# A minibinder on the Essential recombination function protein

The binder covers a surface of the Essential recombination function protein that runs from the strands near its N terminus, across neighbouring helices, to another strand and the loop that follows it. Nonpolar side chains, charged groups and exposed backbone all lie along this stretch.

Target sequence: MSNGIVNIKGKEYKTVALRVAEFRDKFPTYFLTTEIVKIDDDQCIIKAYVGQHQANGENHVFATGHAQEFRKASQINGTSYVENCETSAIGRALACLGIGGTEFASANEVVNAIHQQSNPVKEVVTEAQLTVAKNKLLDASKEGKLKEAFFALTPAVQEELREYANDLKKSA

Starting binder, 66 residues: SPPITSEAVDNAIFFRRNFGADISAAELRRKVARRGGSHLSPDKREFLAAYDDEDLDEILEAVRNQ

In silico complex, binder last:
Amino acid sequence: MSNGIVNIKGKEYKTVALRVAEFRDKFPTYFLTTEIVKIDDDQCIIKAYVGQHQANGENHVFATGHAQEFRKASQINGTSYVENCETSAIGRALACLGIGGTEFASANEVVNAIHQQSNPVKEVVTEAQLTVAKNKLLDASKEGKLKEAFFALTPAVQEELREYANDLKKSA
Amino acid sequence: SPPITSEAVDNAIFFRRNFGADISAAELRRKVARRGGSHLSPDKREFLAAYDDEDLDEILEAVRNQ
Repeated sequence: MSNGIVNIKGKEYKTVALRVAEFRDKFPTYFLTTEIVKIDDDQCIIKAYVGQHQANGENHVFATGHAQEFRKASQINGTSYVENCETSAIGRALACLGIGGTEFASANEVVNAIHQQSNPVKEVVTEAQLTVAKNKLLDASKEGKLKEAFFALTPAVQEELREYANDLKKSA
Repeated sequence: SPPITSEAVDNAIFFRRNFGADISAAELRRKVARRGGSHLSPDKREFLAAYDDEDLDEILEAVRNQ
């Protein structure tokens, strides 16, 4: 019986279905809806929305995810491409909230992350932060873990150090 | 190979369901080549390009019962 948990190399991963169930349990006031952007005999494009209805009647969208699926990508029943597309779009919307990883963020952490993604405020990144991050990347590069270390940095620091990390990758 | 992500697991489930329950990485790549890559969405093509056969086989086996 499938429980939606997959173990690979000692780490747990959750299927989209399980992540949706956990989302509904932890954030009962948030909506998760989908919209078919395009559908024909050849393809389907679906956009998923995660957000919260506001007391003033407005909807506050925190994250979106898009997916595209082609009917001919599957050897099995062509109608499943719509269902596959919807599942993929939902998974991406939840990933933008940080719900795609090994742990769930708190509601406050989710709102803060989405706000930064949806209305990115350029963070002030200090020279001290850059120096610490550069040293972390250099050390990780020597251990063959550059990519893991880079994606552990904040988005603001990632942007500042993208070229530096690429240079380290070339030297490796 | 890159770190394994939840999206990679989702893609592996898609491929097993749509290309065969016991499919190996090598068989999957051959089937995709025969059909032409234009029938796959960009994220599916990126997934296949990102992982070598050893890691892809492990991911595909791990999602076997999903």

All structures and effects on binding described here come from prediction, not laboratory measurement.

At the start, the binder's first helix crosses the middle of the site. The loop leading into its third helix meets target F70, K72 and A73, while its fourth helix lies against target V6, I8 and K9.

## The binder's loop and the helices around it

How does predicted binding shift, if at all, with H39R? It shifts upward. In the binder's loop, histidine rests against target K72. Arginine keeps that contact, adds packing against target F70 and forms a salt bridge with target D42. Its length and positive charge probably let it reach the acid, outweighing a lost hydrogen bond from binder R35 to the backbone of target S74. H39R is carried forward.

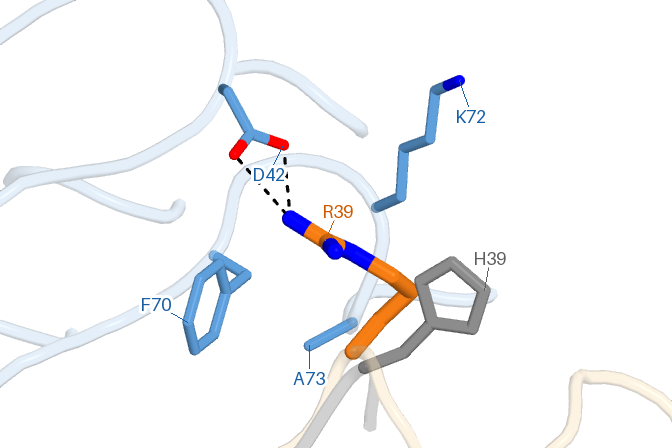
H39R beside target D42, F70, K72 and A73, with the old side chain gray, the new one orange and target residues blue. These views use one predicted model apiece and draw its polar contacts as dashes; only those that persist from model to model count as bonds in the text.

Would D10E+E58D+A62G hurt the binder's modelled grip? Yes, it is predicted to weaken binding. In the first helix, position 10 trades a salt bridge with target R19 for packing and a backbone hydrogen bond at target V16. In the fourth helix, the shorter D58 keeps target K9 but loses I8, and G62 only grazes the strand where alanine touched I8. Binder I4 also loses its backbone hydrogen bond to target Y13. Any of these changes could matter, and the mutant is set aside.

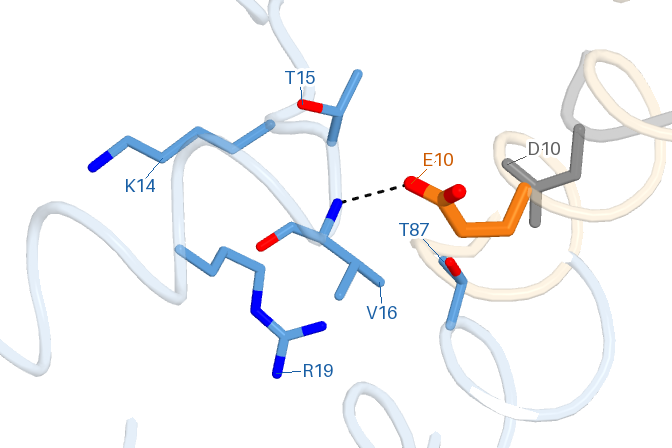
D10E with target T15, V16, R19 and T87.

Would E7T+R39N+E58Y be preferred over the best design so far? No, the existing design is predicted to bind far better. The mutant cannot be placed reliably on the target, so its contacts are unknown. It removes the charges that pair binder E7 with target R92 and binder R39 with target D42, and puts a bulky ring where E58 met target I8 and K9. Losing those salt bridges is a plausible cause.

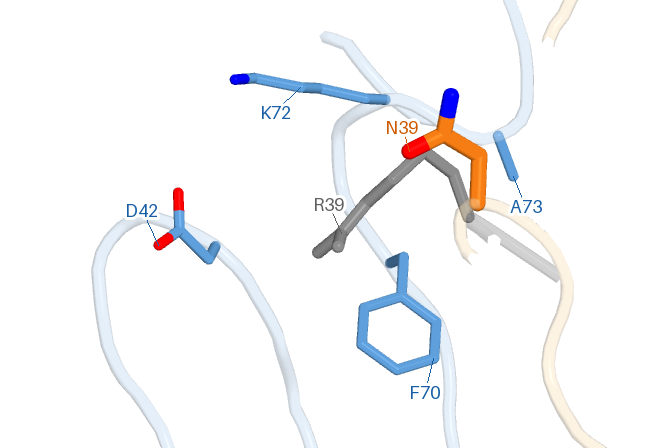
R39N with target D42, F70, K72 and A73.

Would ordering S38V+D43K+A62G give a better binder? Yes, a better one is expected. In the loop, V38 settles against target Q75, where serine had no lasting partner. In the third helix, K43 still lies against target R92, giving up aspartate's salt bridge to it but also escaping the like charge of target E69. G62 again gives up alanine's packing on target I8, while binder R39 gains a backbone hydrogen bond with target K72. A better-seated loop and less repulsion may explain the gain, though no replacement is isolated. All three are carried forward.

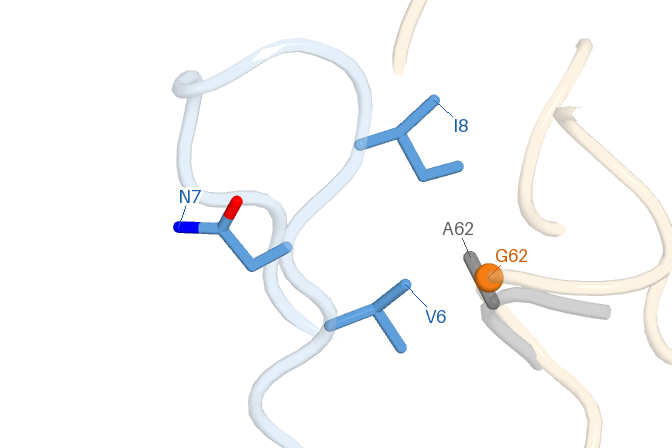
A62G next to target V6, N7 and I8.

## The binder's C terminus and the edges of the site

Is Q66M beneficial, detrimental or neutral? Neutral, according to the prediction. The binder's terminal glutamine hydrogen bonds to target S2 and touches target V6 and T15, whereas methionine keeps only V6. Binder N18 also loses hydrogen bonds to target Q75 and S80. The contacts do not explain why these losses cost so little, and Q66 stays.

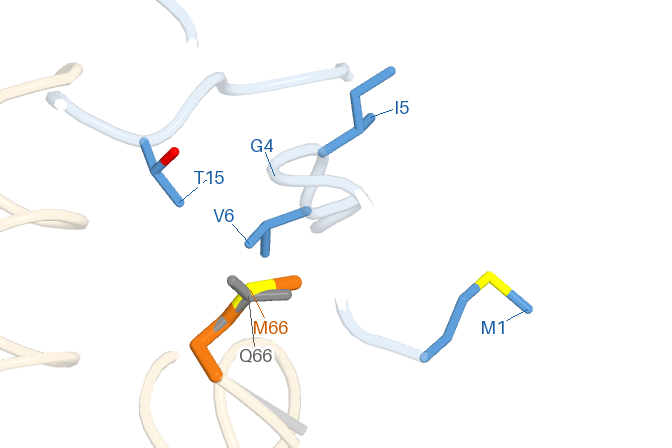
Q66M near target G4, I5, V6 and T15, with the old binder laid onto the new pose.

Which way, if any, does K44S+E58K+Q66Y move predicted binding? Sharply downward, and no dependable bound arrangement emerges. Serine cannot keep the salt bridge from binder K44 to target E69, K58 brings a positive charge to a position beside target K9, and tyrosine replaces the amide that bonds to target S2. The charge changes are reasonable suspects, but their effects cannot be separated from the tyrosine's.

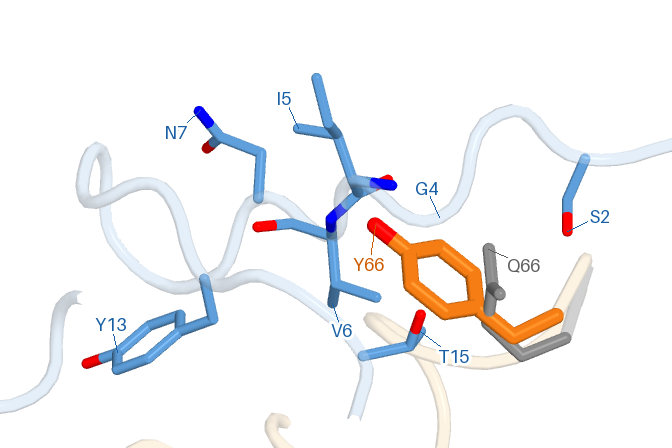
Q66Y near target S2, V6, Y13 and T15, with the mutant laid onto the earlier design's pose.

Would F14Y+F19Y+Q66P loosen the binder's computed hold? Yes, weaker binding is expected. Both new tyrosines in the first helix hydrogen bond to the backbone of target A73, but lose the packing that the phenylalanines made on that residue. Y14 still touches target N84, while Y19 moves from target Q75 to S74. Proline gives up the terminal glutamine's contacts and merely brushes target S2, and binder N18 loses its backbone bond to target Q75. New hydrogen bonds apparently do not repay what is lost.

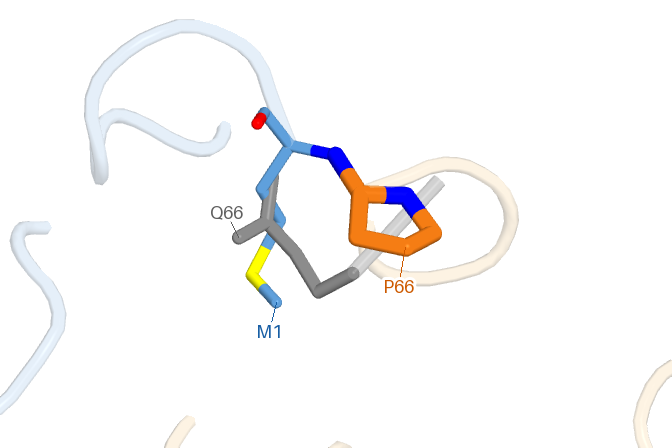
Q66P near target M1, with the old binder laid onto the new pose.

Is V38D preferable to the best design so far for engaging the target? No, the valine version is predicted to bind better. Aspartate loses the contact with target Q75 and finds no stable substitute. Next door, binder R39 loses its backbone bond with target K72, and binder N18 and F19 also shed contacts. Binder R35 now touches Q75 and binder E58 pairs with target K9, without making up the difference. Since serine also lacks a partner here, a small nonpolar side chain seems to seat this loop best.

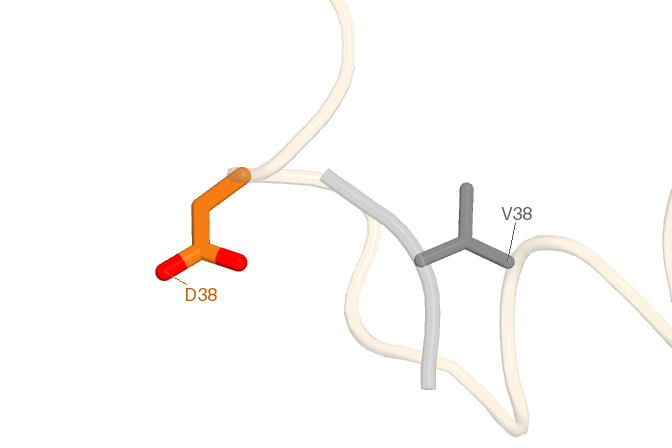
V38D, with the old binder laid onto the new pose and no target residue near enough to draw.

## The first helix across the middle of the site

Would choosing S6F+D10E+E58D yield a better binder? Yes, a far better one in the prediction. Serine at position 6 only skims target Y13 and R19, but phenylalanine packs against target V16, G91 and R92. Glycine has no side chain, so G91 plausibly leaves room for a flat ring against the helix. E10 exchanges the salt bridge to target R19 for a backbone hydrogen bond to target V16 and packing on V16 and T87. D58 stays against target K9. Elsewhere, binder F14 gains target S80 and binder S41 hydrogen bonds to target E69.

D10E and E58D appeared earlier in a losing mutant, which points toward F6, although the surrounding sequence also differs. All three replacements are carried forward.

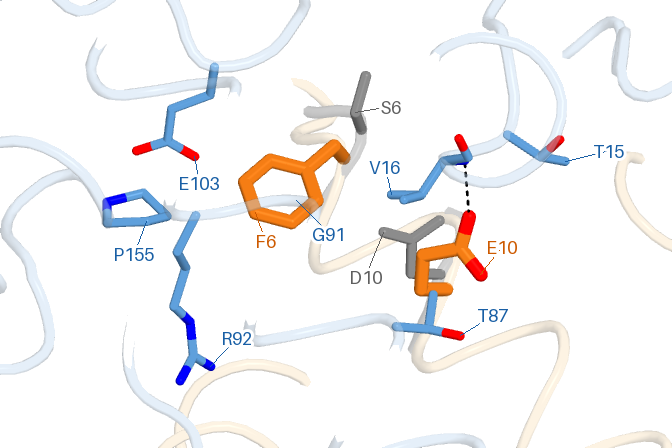
S6F and D10E among target V16, T87, G91 and R92, with the old binder laid onto the new pose.

Which word fits F6P: beneficial, detrimental or neutral? Detrimental, as modelled. Proline touches target R19 in place of V16, G91 and R92, and binder F14 slips off target S80. Proline's compact ring probably cannot span the surface that phenylalanine covers. This single replacement supports a role for F6 itself.

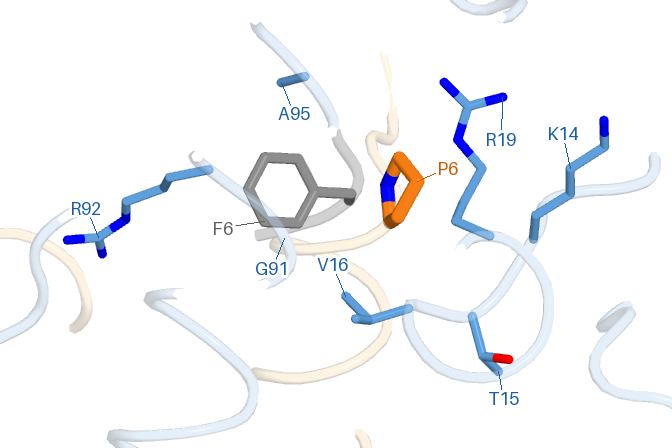
F6P with target V16, R19, G91 and R92.

Does computed binding shift with N18H? It shifts far downward. Asparagine in the first helix hydrogen bonds to target S74 and S80, and its backbone pairs with that of target I76. Histidine simply leans on I76, while binder R39 and L40 lose contacts with target A73. The small amide appears to fit between the serines in a way that the larger ring cannot, polar though it is.

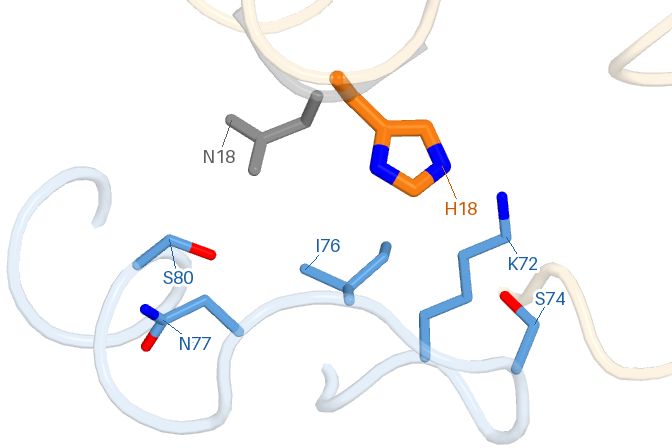
N18H beside target S74, I76, N77 and S80.

Would T5W+F6L+N18R harm the predicted grip? Yes, binding is expected to weaken greatly, and the mutant has no trustworthy placement. Tryptophan adds bulk at a binder loop position with no regular contact, leucine removes the ring lying on target V16, G91 and R92, and arginine replaces the amide bonded to target S74 and S80. The loss agrees with the sensitivity of positions 6 and 18, but cannot be assigned to one replacement.

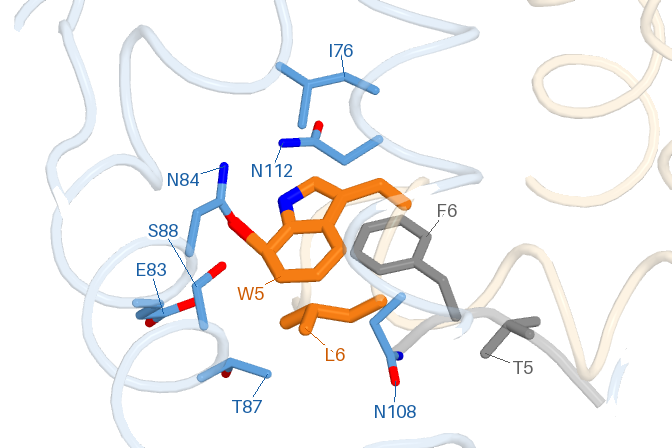
F6L and T5W with target I76, N84, T87 and S88.

## The binder's loops and the start of its third helix

Would G20R+P42E+E46G be favored over the best design so far? No, the existing design binds far better in the prediction. Binder G20 and P42 only graze target I76 and Q68 respectively, E46 has no steady partner, and none of the new residues finds one. Binder K43 now sits near the like charge of target R92, and binder Q66 loses target T15, but contacts explain little of so large a drop. Replacing a loop glycine and an early helix proline, while adding glycine within that helix, may disturb the binder's own shape.

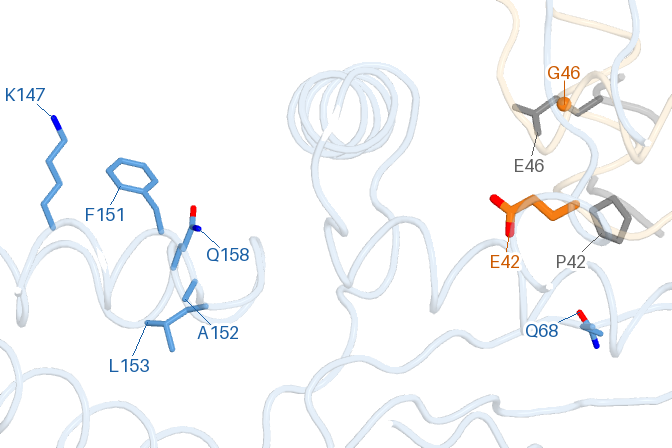
P42E and E46G with target Q68, K147, F151 and A152.

Would ordering P3S improve on the current binder? No, a worse binder is predicted. Neither residue makes lasting contact with the target from this N-terminal loop, although binder F14 loses its packing on target S80. The contacts offer no direct explanation; proline's stiffness may help organize the approach to the first helix.

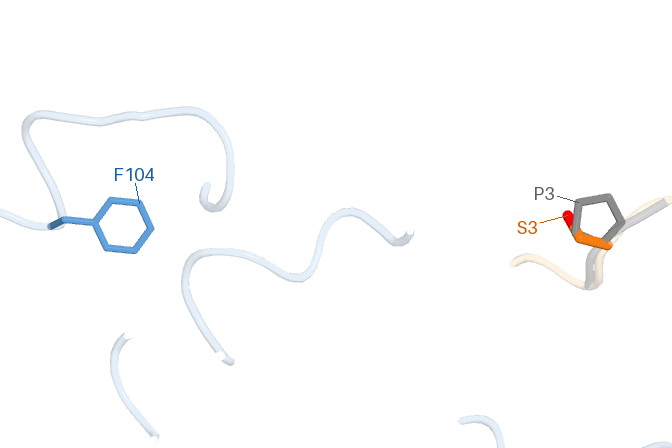
P3S with target F104.

Does S41A count as beneficial, detrimental or neutral? Strongly detrimental, by prediction. In the binder's loop, serine packs against target F70 and hydrogen bonds to target E69. Alanine touches both but has no hydroxyl to make the bond, and binder F14 again loses target S80. Since only the hydroxyl is removed, its bond to the acid is probably an important anchor.

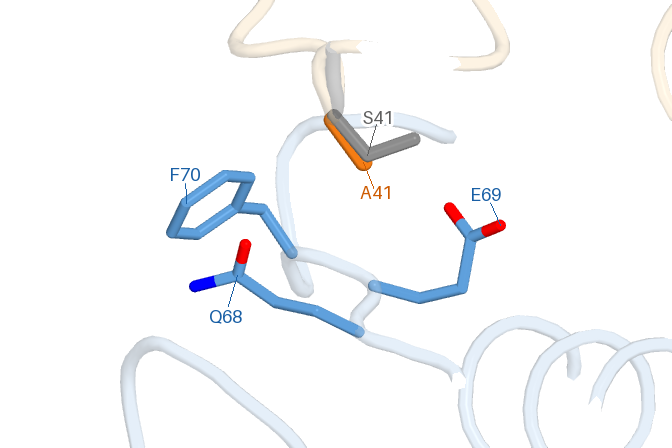
S41A beside target Q68, E69 and F70, with the old binder laid onto the new pose.

## The target's helices and the regions flanking them

What happens to modelled binding with F6L? It falls steeply. Leucine keeps target V16 but lies toward T15 and R19, leaving G91 and R92. Binder F14 and Q66 also lose their packing on target S80 and T15, respectively. Hydrophobic character alone seems insufficient, and phenylalanine's flat shape and reach probably matter. The contacts do not show why leucine costs more than proline.

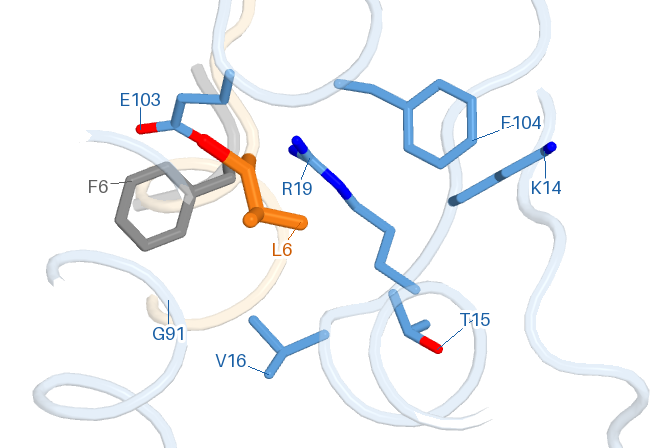
F6L among target T15, V16, R19 and G91.

Would F19Y+R39E+D58Y weaken the binder's expected hold? Yes, the predicted loss is large, with no reliable bound structure to inspect. R39E turns the partner of target D42 into a like charge. The tyrosines alter binder positions that pack against target A73 and Q75, and against target K9. Repulsion is a likely contributor, but F19Y and a tyrosine at 58 have each appeared in other losing mutants, so the cause stays unresolved.

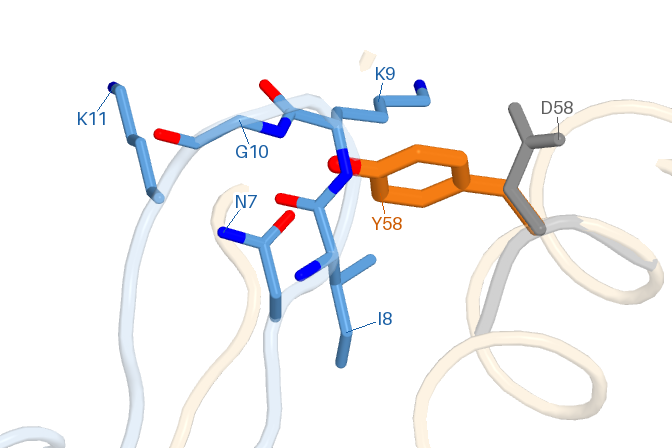
D58Y near target N7, I8, K9 and K11, with the mutant laid onto the earlier design's pose.

Would P3E+F6E+N18Q be preferred for engaging the target? No, the best design so far is predicted to bind far better. Where binder P3 had no partner, E3 scarcely reaches target K11. E6 forms a salt bridge with target R19 but abandons the surface under phenylalanine. Q18 still touches target S74 and bonds to the backbone of target Q75, yet loses asparagine's bonds to target S74, S80 and I76. Glutamine may simply be too long, though this mutant does not test it alone.

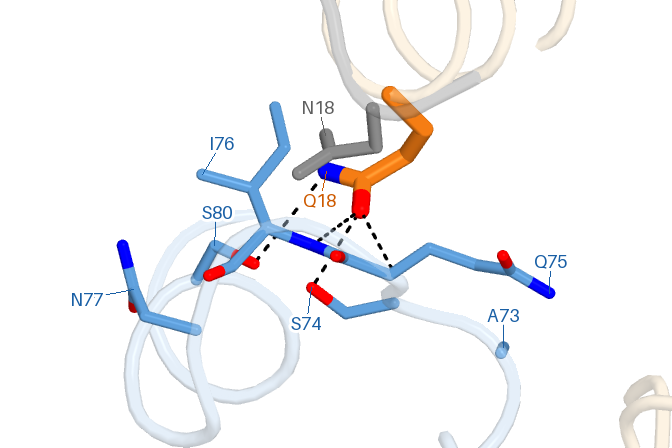
N18Q beside target S74, Q75, I76 and S80.

## The whole interface

The best design overall carries S6F+D10E+S38V+H39R+D43K+E58D+A62G. It is predicted to bind far better than the starting binder, and its interface is modelled with confidence.

Final sequence: SPPITFEAVENAIFFRRNFGADISAAELRRKVARRGGVRLSPKKREFLAAYDDEDLDDILEGVRNQ

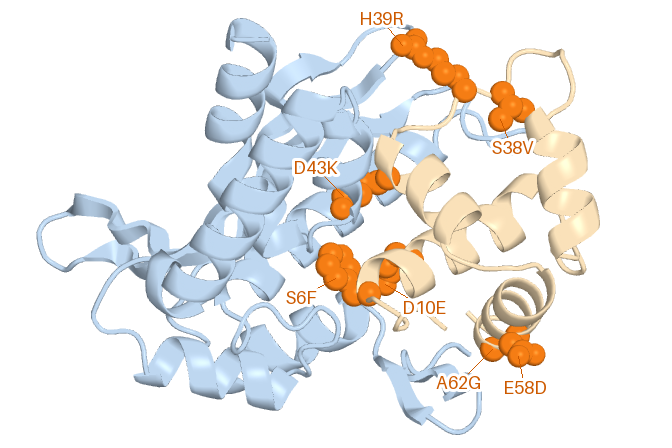
The final complex, with the target pale blue, the binder pale orange and side chains that differ from the start as orange spheres.

The predictions favor phenylalanine at binder position 6, lying on target V16, G91 and R92. They also favor small, precisely placed polar groups: binder N18 between target S74 and S80, and binder S41 against target E69. In the binder's loop, valine at 38 suits target Q75, and arginine at 39 reaches target D42. Single replacements support each of these choices.

Other preferences rest on contacts and combined mutants, so they are less certain. The favored design keeps phenylalanines at 14 and 19 against the target's loop and E10 against target V16. It pairs binder E7, K44 and D55 with target R92, E69 and K9, respectively, and covers the target's N-terminal strands with nonpolar I4, V9, I59 and V63. Position 66 tolerates methionine.

The predictions disfavor leucine or proline at 6, larger residues at 18, aspartate at 38 and loss of the hydroxyl at 41. Mutants that remove the charge at 7, 39 or 44 also fare poorly, as do those that replace P3, or G20, P42 and E46 together, although these last positions make little or no contact with the target.